Researcher: The target is a response regulator transcription factor from Actinomycetes: MELNGRRCHVVSKVLVIEDDQDILGLLECHLNAMGFEVTLAHTAELGLDLARADPPDVVVVDIVLPGRDGRWVIRELRADPSTRRCQIVVTTMLDPDDIGVGDVDAMLLKPFDRAAVRAAMGVAS

The starting design is a minibinder of 64 residues: NRFEYEAKVYLDNFEDAIAEQDPDLARAYYLILTGLLANHGRMKAVEKARKKTEAHKVEMAGLQ

Backbone model:
Amino acid sequence: MELNGRRCHVVSKVLVIEDDQDILGLLECHLNAMGFEVTLAHTAELGLDLARADPPDVVVVDIVLPGRDGRWVIRELRADPSTRRCQIVVTTMLDPDDIGVGDVDAMLLKPFDRAAVRAAMGVAS
Amino acid sequence: NRFEYEAKVYLDNFEDAIAEQDPDLARAYYLILTGLLANHGRMKAVEKARKKTEAHKVEMAGLQ
């Protein structure tokens, strides 16, 4: 919501990188209800391009993506000064002990519900 | 079983969204759940076909 020309600093931008259209839709629904401005990307490459063009506050990224996976996205985000400070939430079906991903701010394990999404975004914010 | 766990969580959340009268969220969970069930059914059919092929190979080997 725009407040009379003032930029609303409570609106955080979230980029979601996930190849499953149904998961993208579910995450968009939850995040919109929480007041976030959501951008969706269905590939790692598109997601990274969008993040570089307009750095989000939070990136929600699936580890398992076809082609370039989420580990590559995280590495690239951290390497670029314009995106290295983005908060990163990893979503995955994998056991947290098996992920082996460092340098992330929160995890959102599938399957998830509203409470899990809220918790993951609270830690990253 | 991973499939059963995922299906239960999404179904429970679908039912909760209905009870809360949140149709957009209910639709989002319904779409995920139906996709999960369809994929599971497809994977079961592929596995059944594979088992039939393996049983045929064993039967033919036993005839020789």
């Amino acid at each position: 919501m725009e407040l009379n020309g003032r930029r609303c600093h409570v609106v955080s931008k979230v980029l979601v990188i996930e190849d499953d259209q149904d998961i993208l839709g579910l995450l968009e629904c939850h995040l919109n209800a929480m007041g976030f401005e959501v951008t969706l990307a269905h590939t790692a490459e598109l997601g990274l391009d969008l993040a570089r063009a307009d750095p989000p506050d939070v990136v929600v990224v699936d580890i398992v993506l076809p082609g370039r996976d989420g580990r590559w996205v995280i590495r690239e985000l951290r390497a670029d000064p314009s995106t290295r400070r983005c908060q990163i939430v990893v979503t995955t079906m994998l056991d947290p002990d098996d992920i082996g991903v460092g340098d992330v701010d929160a995890m959102l394990l599938k399957p998830f519900d509203r409470a899990a999404v809220r918790a993951a975004m609270g830690v990253a914010s | 079983n991973r499939f059963e766990y995922e299906a239960k969580v999404y179904l429970d959340n679908f039912e909760d969204a209905i009870a809360e009268q949140d149709p957009d969220l209910a639709r989002a969970y319904y779409l995920i759940l139906t996709g999960l069930l369809a994929n599971h059914g497809r994977m079961k059919a592929v596995e059944k076909a594979r088992k039939k092929t393996e049983a045929h190979k064993v039967e033919m080997a036993g005839l020789q």

Where do they meet?

Modeller: The site comprises target D22, I23, L26, C29, H30 and R114 in helices, with M93 and K110 through D113 in loops. The binder's first helix runs along those loops, around target P111, while its second covers the helical patch around target L26. All structures and binding effects here come from computation rather than measurement.

Researcher: What does I to W at binder position 32 do?

Modeller: It is predicted to bind worse. I32, in the second helix, rests against target D22, I23 and L26. With tryptophan the binder has no reliable placement, perhaps because the large ring does not fit.

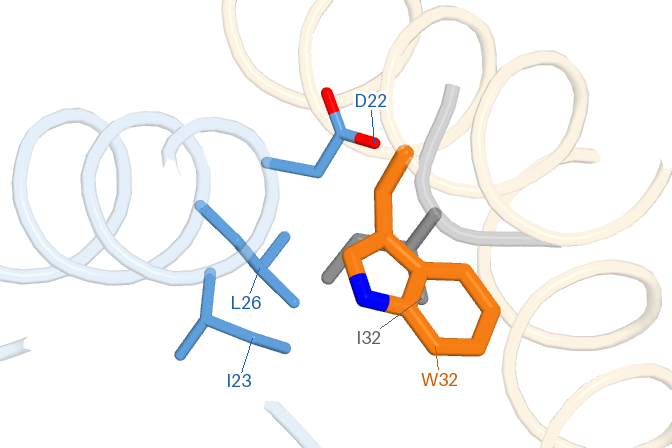
I to W at position 32 beside target D22, I23 and L26, with the old side chain gray, the new one orange and target residues blue. Throughout, dashed lines are the polar contacts of just the one model drawn; the text counts only contacts that most of the models share.

Researcher: And I to H at position 32?

Modeller: This too is predicted to bind worse than the start, and its pose is uncertain. A polar ring probably suits target I23 and L26 less well than an aliphatic side chain does.

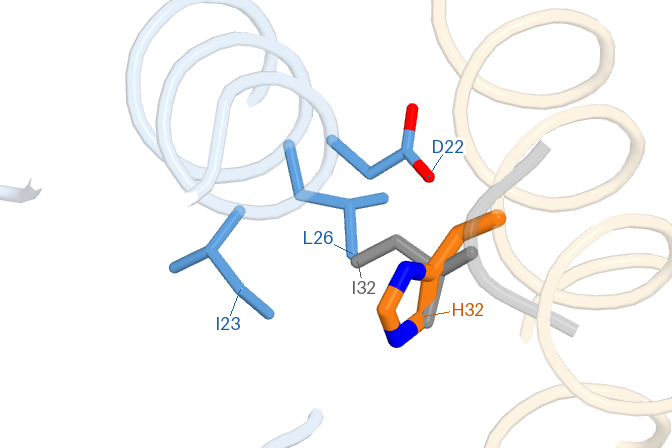
I to H at position 32, with target D22, I23 and L26.

Researcher: What about Y to R at position 5, in the first helix?

Modeller: Weaker binding is predicted. Y5 lies against target P111, whereas the arginine variant cannot be placed confidently. Aromatic rings stack well on proline, so losing the ring may be the cost.

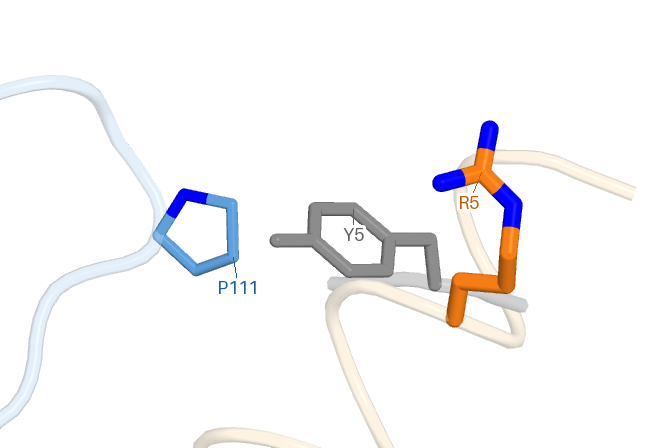
Y to R at position 5, with target P111.

Researcher: Further along that helix, how does N to H at position 13 fare?

Modeller: It is predicted to bind more weakly. N13 touches target D113, but the histidine variant has no dependable pose, leaving the cause unclear.

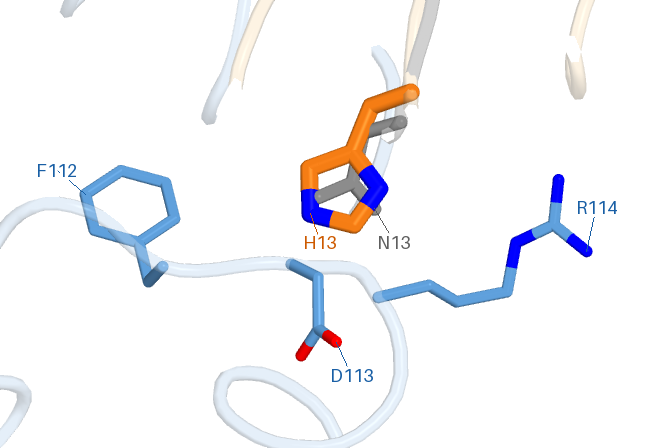
N to H at position 13, near target F112, D113 and R114.

Researcher: What follows from L to K at position 25?

Modeller: The prediction is worse binding. L25, in the second helix, sits against target C29 and H30; with lysine, the binding geometry is uncertain. A charge may be a poor substitute for that nonpolar contact. The start remains the current lead.

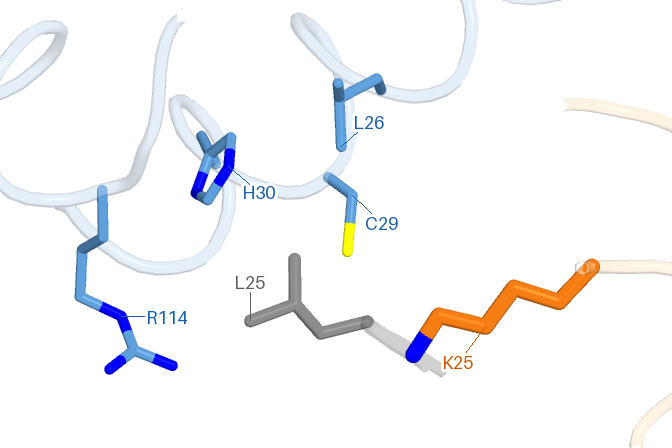
L to K at position 25, laid onto the earlier design's pose, with target L26, C29, H30 and R114.

Researcher: And E to A at position 6?

Modeller: This is predicted to bind far more tightly and becomes the current lead. Both side chains contact target P111 from the first helix, and binder L31 now also reaches target D22. Alanine plausibly lets the helix settle against proline without burying a carboxylate, which would rather stay in water.

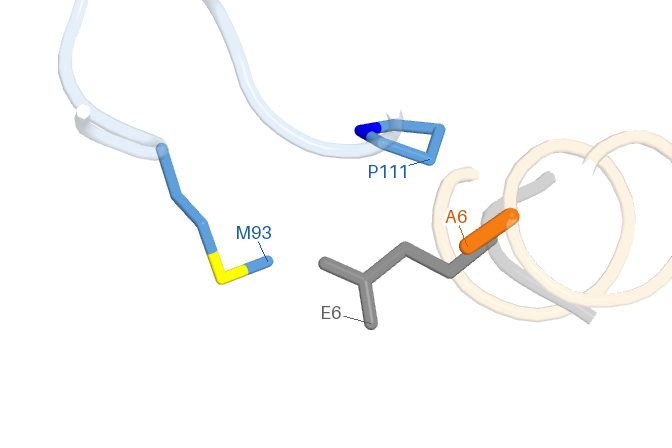
E to A at position 6, with target M93 and P111.

Researcher: With A6 carried forward, what does Y to R at position 10 do?

Modeller: It is predicted to bind far worse. Y10 also leans on target P111, and with arginine no convincing pose emerges. As at position 5, the proline seems to favor an aromatic face over a flexible, charged chain.

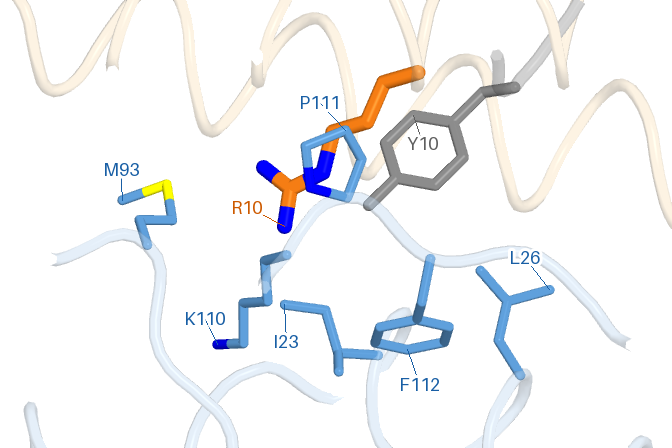
Y to R at position 10, with target I23, L26, M93 and K110 through F112.

Researcher: How about L to E at position 25?

Modeller: Much weaker binding is predicted. Glutamate keeps leucine's contact with target H30 and adds a salt bridge to target R114, whose backbone gains a hydrogen bond from binder Y29. However, binder L31 loses target D22. Since both charges fare poorly at 25, the cost of shedding water there may outweigh any new polar bonds.

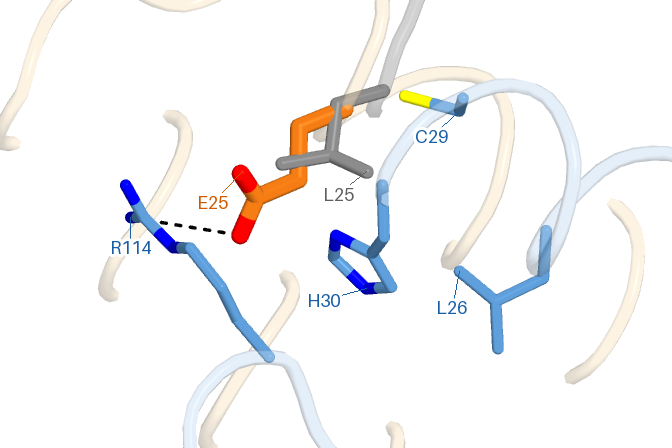
L to E at position 25, with target L26, C29, H30 and R114.

Researcher: What happens with L to D at position 31, in the second helix?

Modeller: The variant is predicted to bind worse. Leucine rests on target D22, while aspartate only grazes it. The shorter reach and the meeting of two negative charges could both contribute.

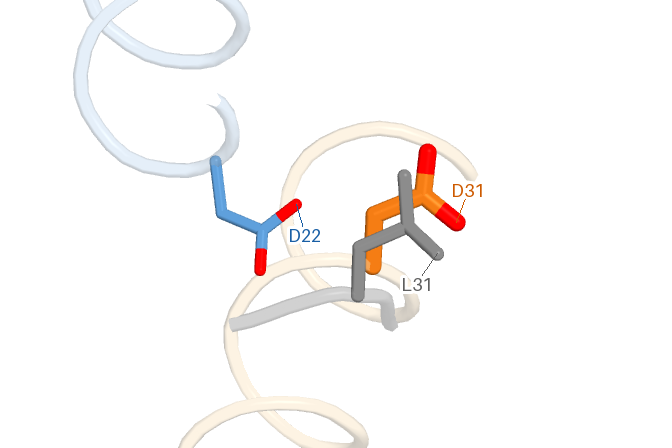
L to D at position 31, with target D22.

Researcher: And L to K at position 31?

Modeller: That is predicted to bind far more weakly than the current lead. Lysine touches target D22 as leucine does, but forms no salt bridge despite the opposite charge. The contacts do not explain so large a loss.

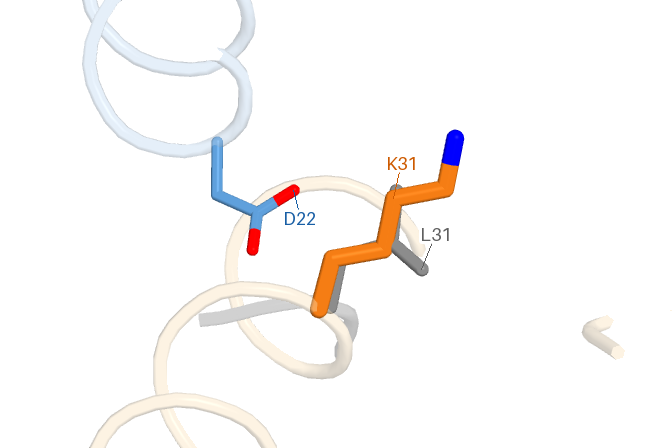
L to K at position 31, with target D22.

Researcher: What does A to Y at position 28 bring?

Modeller: Far worse predicted binding. A28, in the second helix, sits on target L26, and tyrosine spreads across target G25, L26 and C29. Touching more residues need not mean fitting better: the ring may hold the helices apart where a methyl group lets them approach.

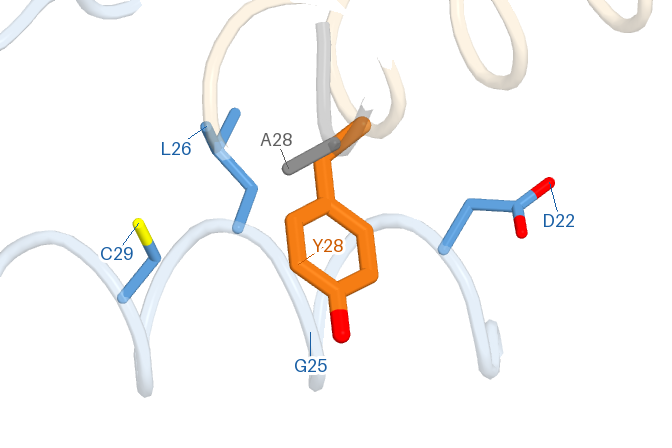
A to Y at position 28, with target D22, G25, L26 and C29.

Researcher: How does R to T at position 2 compare?

Modeller: It is predicted to bind much more weakly. In the current lead, R2 only brushes target M93 from the beginning of the first helix. Threonine makes no lasting contact, and binder L31 loses target D22, which may reflect a wider shift in how the binder sits.

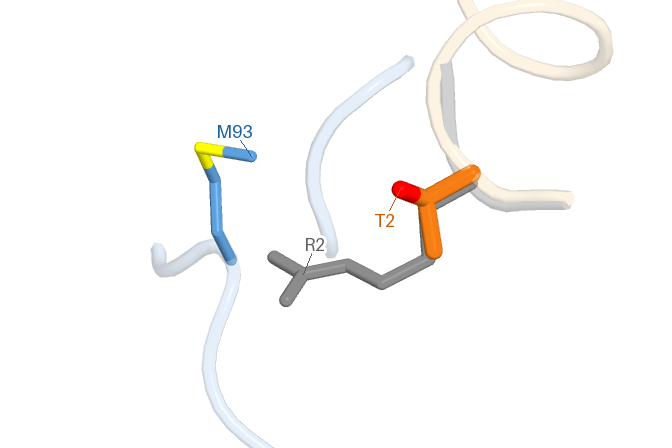
R to T at position 2, with target M93.

Researcher: What about I to V at position 32?

Modeller: This step is predicted to bind better, so V32 joins A6 in the current lead. Valine keeps isoleucine's contacts with target D22, I23 and L26 while being one carbon smaller. Taken with tryptophan and histidine, that suggests a tight space suited to a compact, nonpolar side chain.

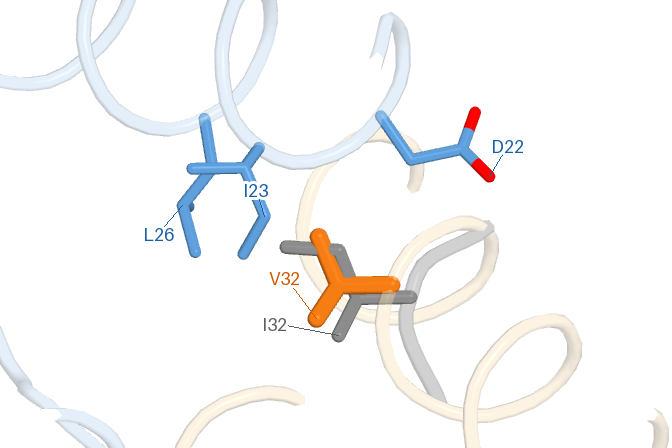
I to V at position 32, with target D22, I23 and L26.

Researcher: And A to I at position 6?

Modeller: Binding is predicted to weaken. Both residues contact target P111, so the extra bulk finds no new partner. Alanine outranks both glutamate and isoleucine, suggesting that small size matters here.

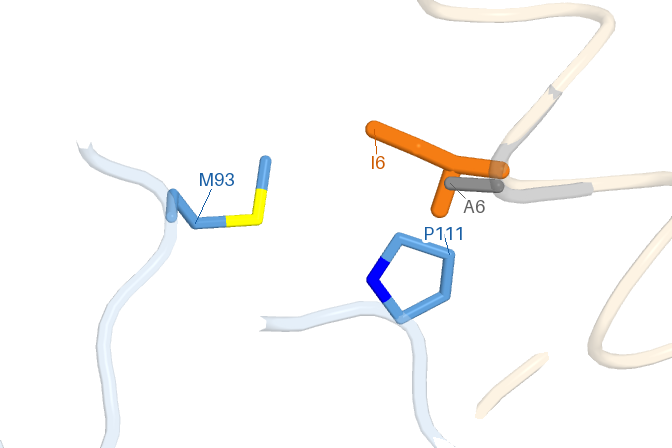
A to I at position 6, with target M93 and P111.

Researcher: What does T to H at position 53, in the third helix, do?

Modeller: It is predicted to bind more tightly, and H53 is carried into the current lead. Neither residue makes a consistent contact with the target, so the contacts offer no explanation. An effect on the binder's own fold is possible.

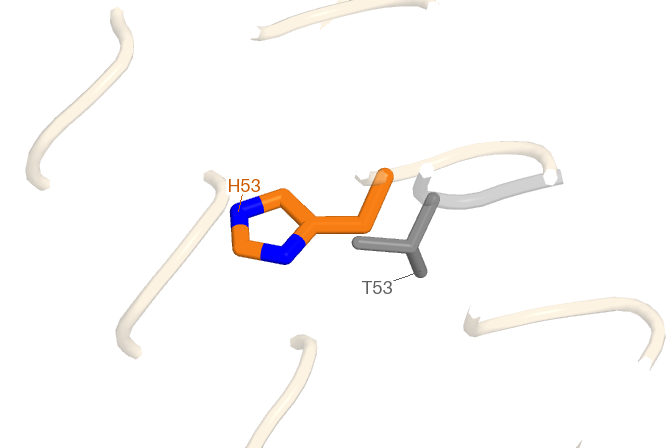
T to H at position 53, with the old binder laid onto the new pose and no target residue close enough to draw.

Researcher: How about R to V at position 2?

Modeller: Predicted binding is about the same, and R2 stays. In this lead arginine hydrogen bonds to the backbone of target M93, which valine hardly reaches. That bond therefore seems dispensable. Why threonine costs so much in the earlier lead is unresolved, since both the replacement and the background differ.

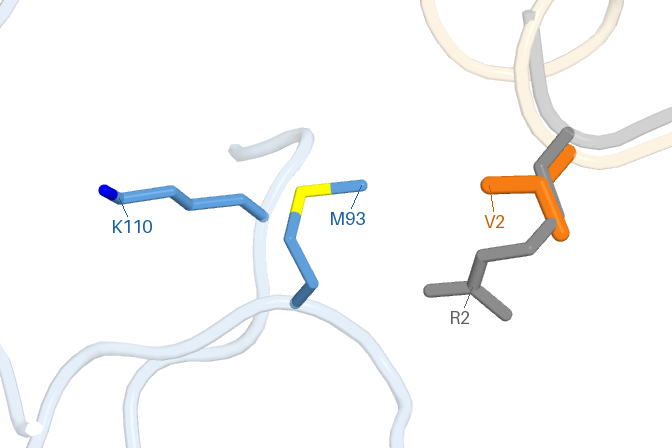
R to V at position 2, with target M93 and K110.

Researcher: What does L to K at position 31 do in this lead?

Modeller: It is predicted to bind about equally well, and L31 is kept. Either side chain again lies against target D22. The same edit carries a large predicted penalty before V32 and H53 arrive, so its effect appears to depend on the rest of the binder, though neither edit can be singled out.

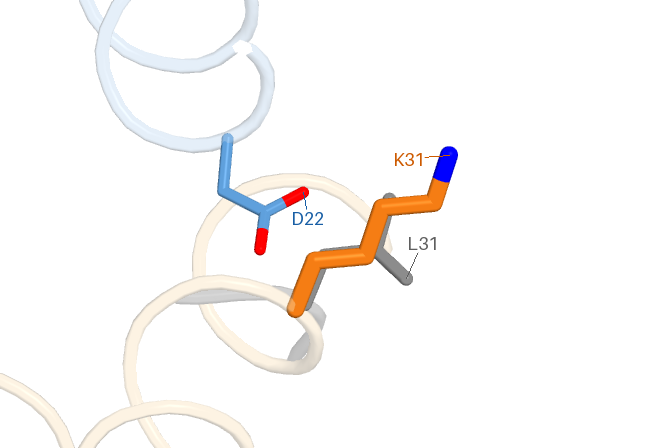
L to K at position 31, beside target D22.

Researcher: And H to F at position 53?

Modeller: Predicted binding is essentially unchanged, so H53 remains. Neither ring holds a contact with the target. Whatever histidine offers over threonine, it apparently does not require the ring nitrogens.

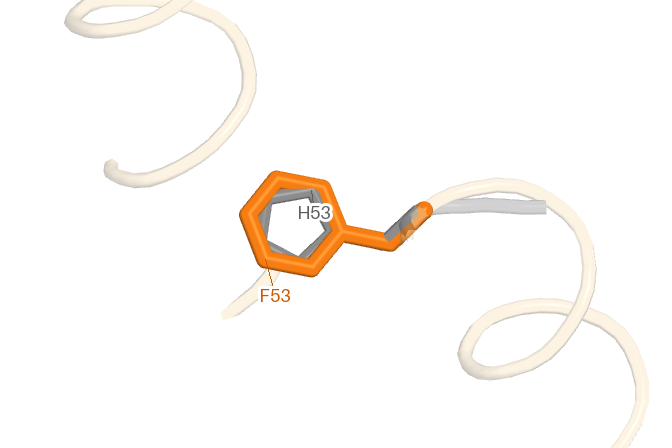
H to F at position 53, with no target residue near enough to show.

Researcher: What follows from V to R at position 32?

Modeller: It is predicted to bind far worse. Valine nestles against target D22, I23 and L26, while the arginine variant has no trustworthy pose. Despite the nearby acid, a long, charged chain probably cannot be accommodated beside those nonpolar residues.

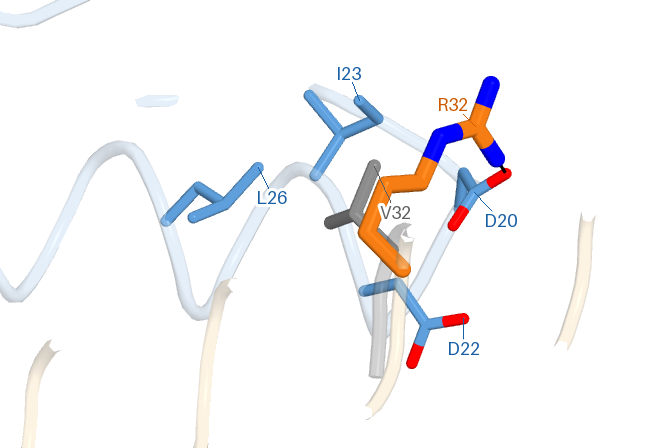
V to R at position 32, with target D20, D22, I23 and L26.

Researcher: Which design comes out best overall?

Modeller: The best is the current lead: NRFEYAAKVYLDNFEDAIAEQDPDLARAYYLVLTGLLANHGRMKAVEKARKKHEAHKVEMAGLQ

It carries E to A at position 6, I to V at position 32 and T to H at position 53. It is predicted to bind far better than the start, with a confidently modelled interface.

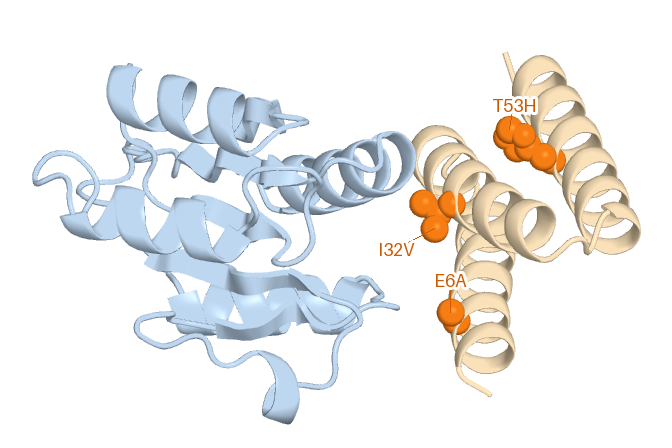
The final complex, with the target pale blue, the binder pale orange and side chains that differ from the start as orange spheres.

Researcher: So what does this target want from a binder?

Modeller: The predictions favor a close, largely nonpolar fit on two patches. Around target P111, they favor tyrosines at binder positions 5 and 10 and a small alanine at 6. On the helical patch from target D22 to H30, they favor leucine at binder position 25, alanine at 28 and compact valine at 32, with leucine the most consistent choice at 31.

Binder V9 on target P111, binder Y29 hydrogen bonding to target H30, and the salt bridge from binder E20 to target R114 also feature in the model, though no step tests them. Away from the interface, histidine and phenylalanine serve similarly at 53.

The predictions argue against charge at 25, arginine at 5, 10 or 32, added bulk at 6, 28 or 32, histidine at 13 and aspartate at 31. Replacements at 2 and lysine at 31 give mixed results, so they need judging in the design that will carry them.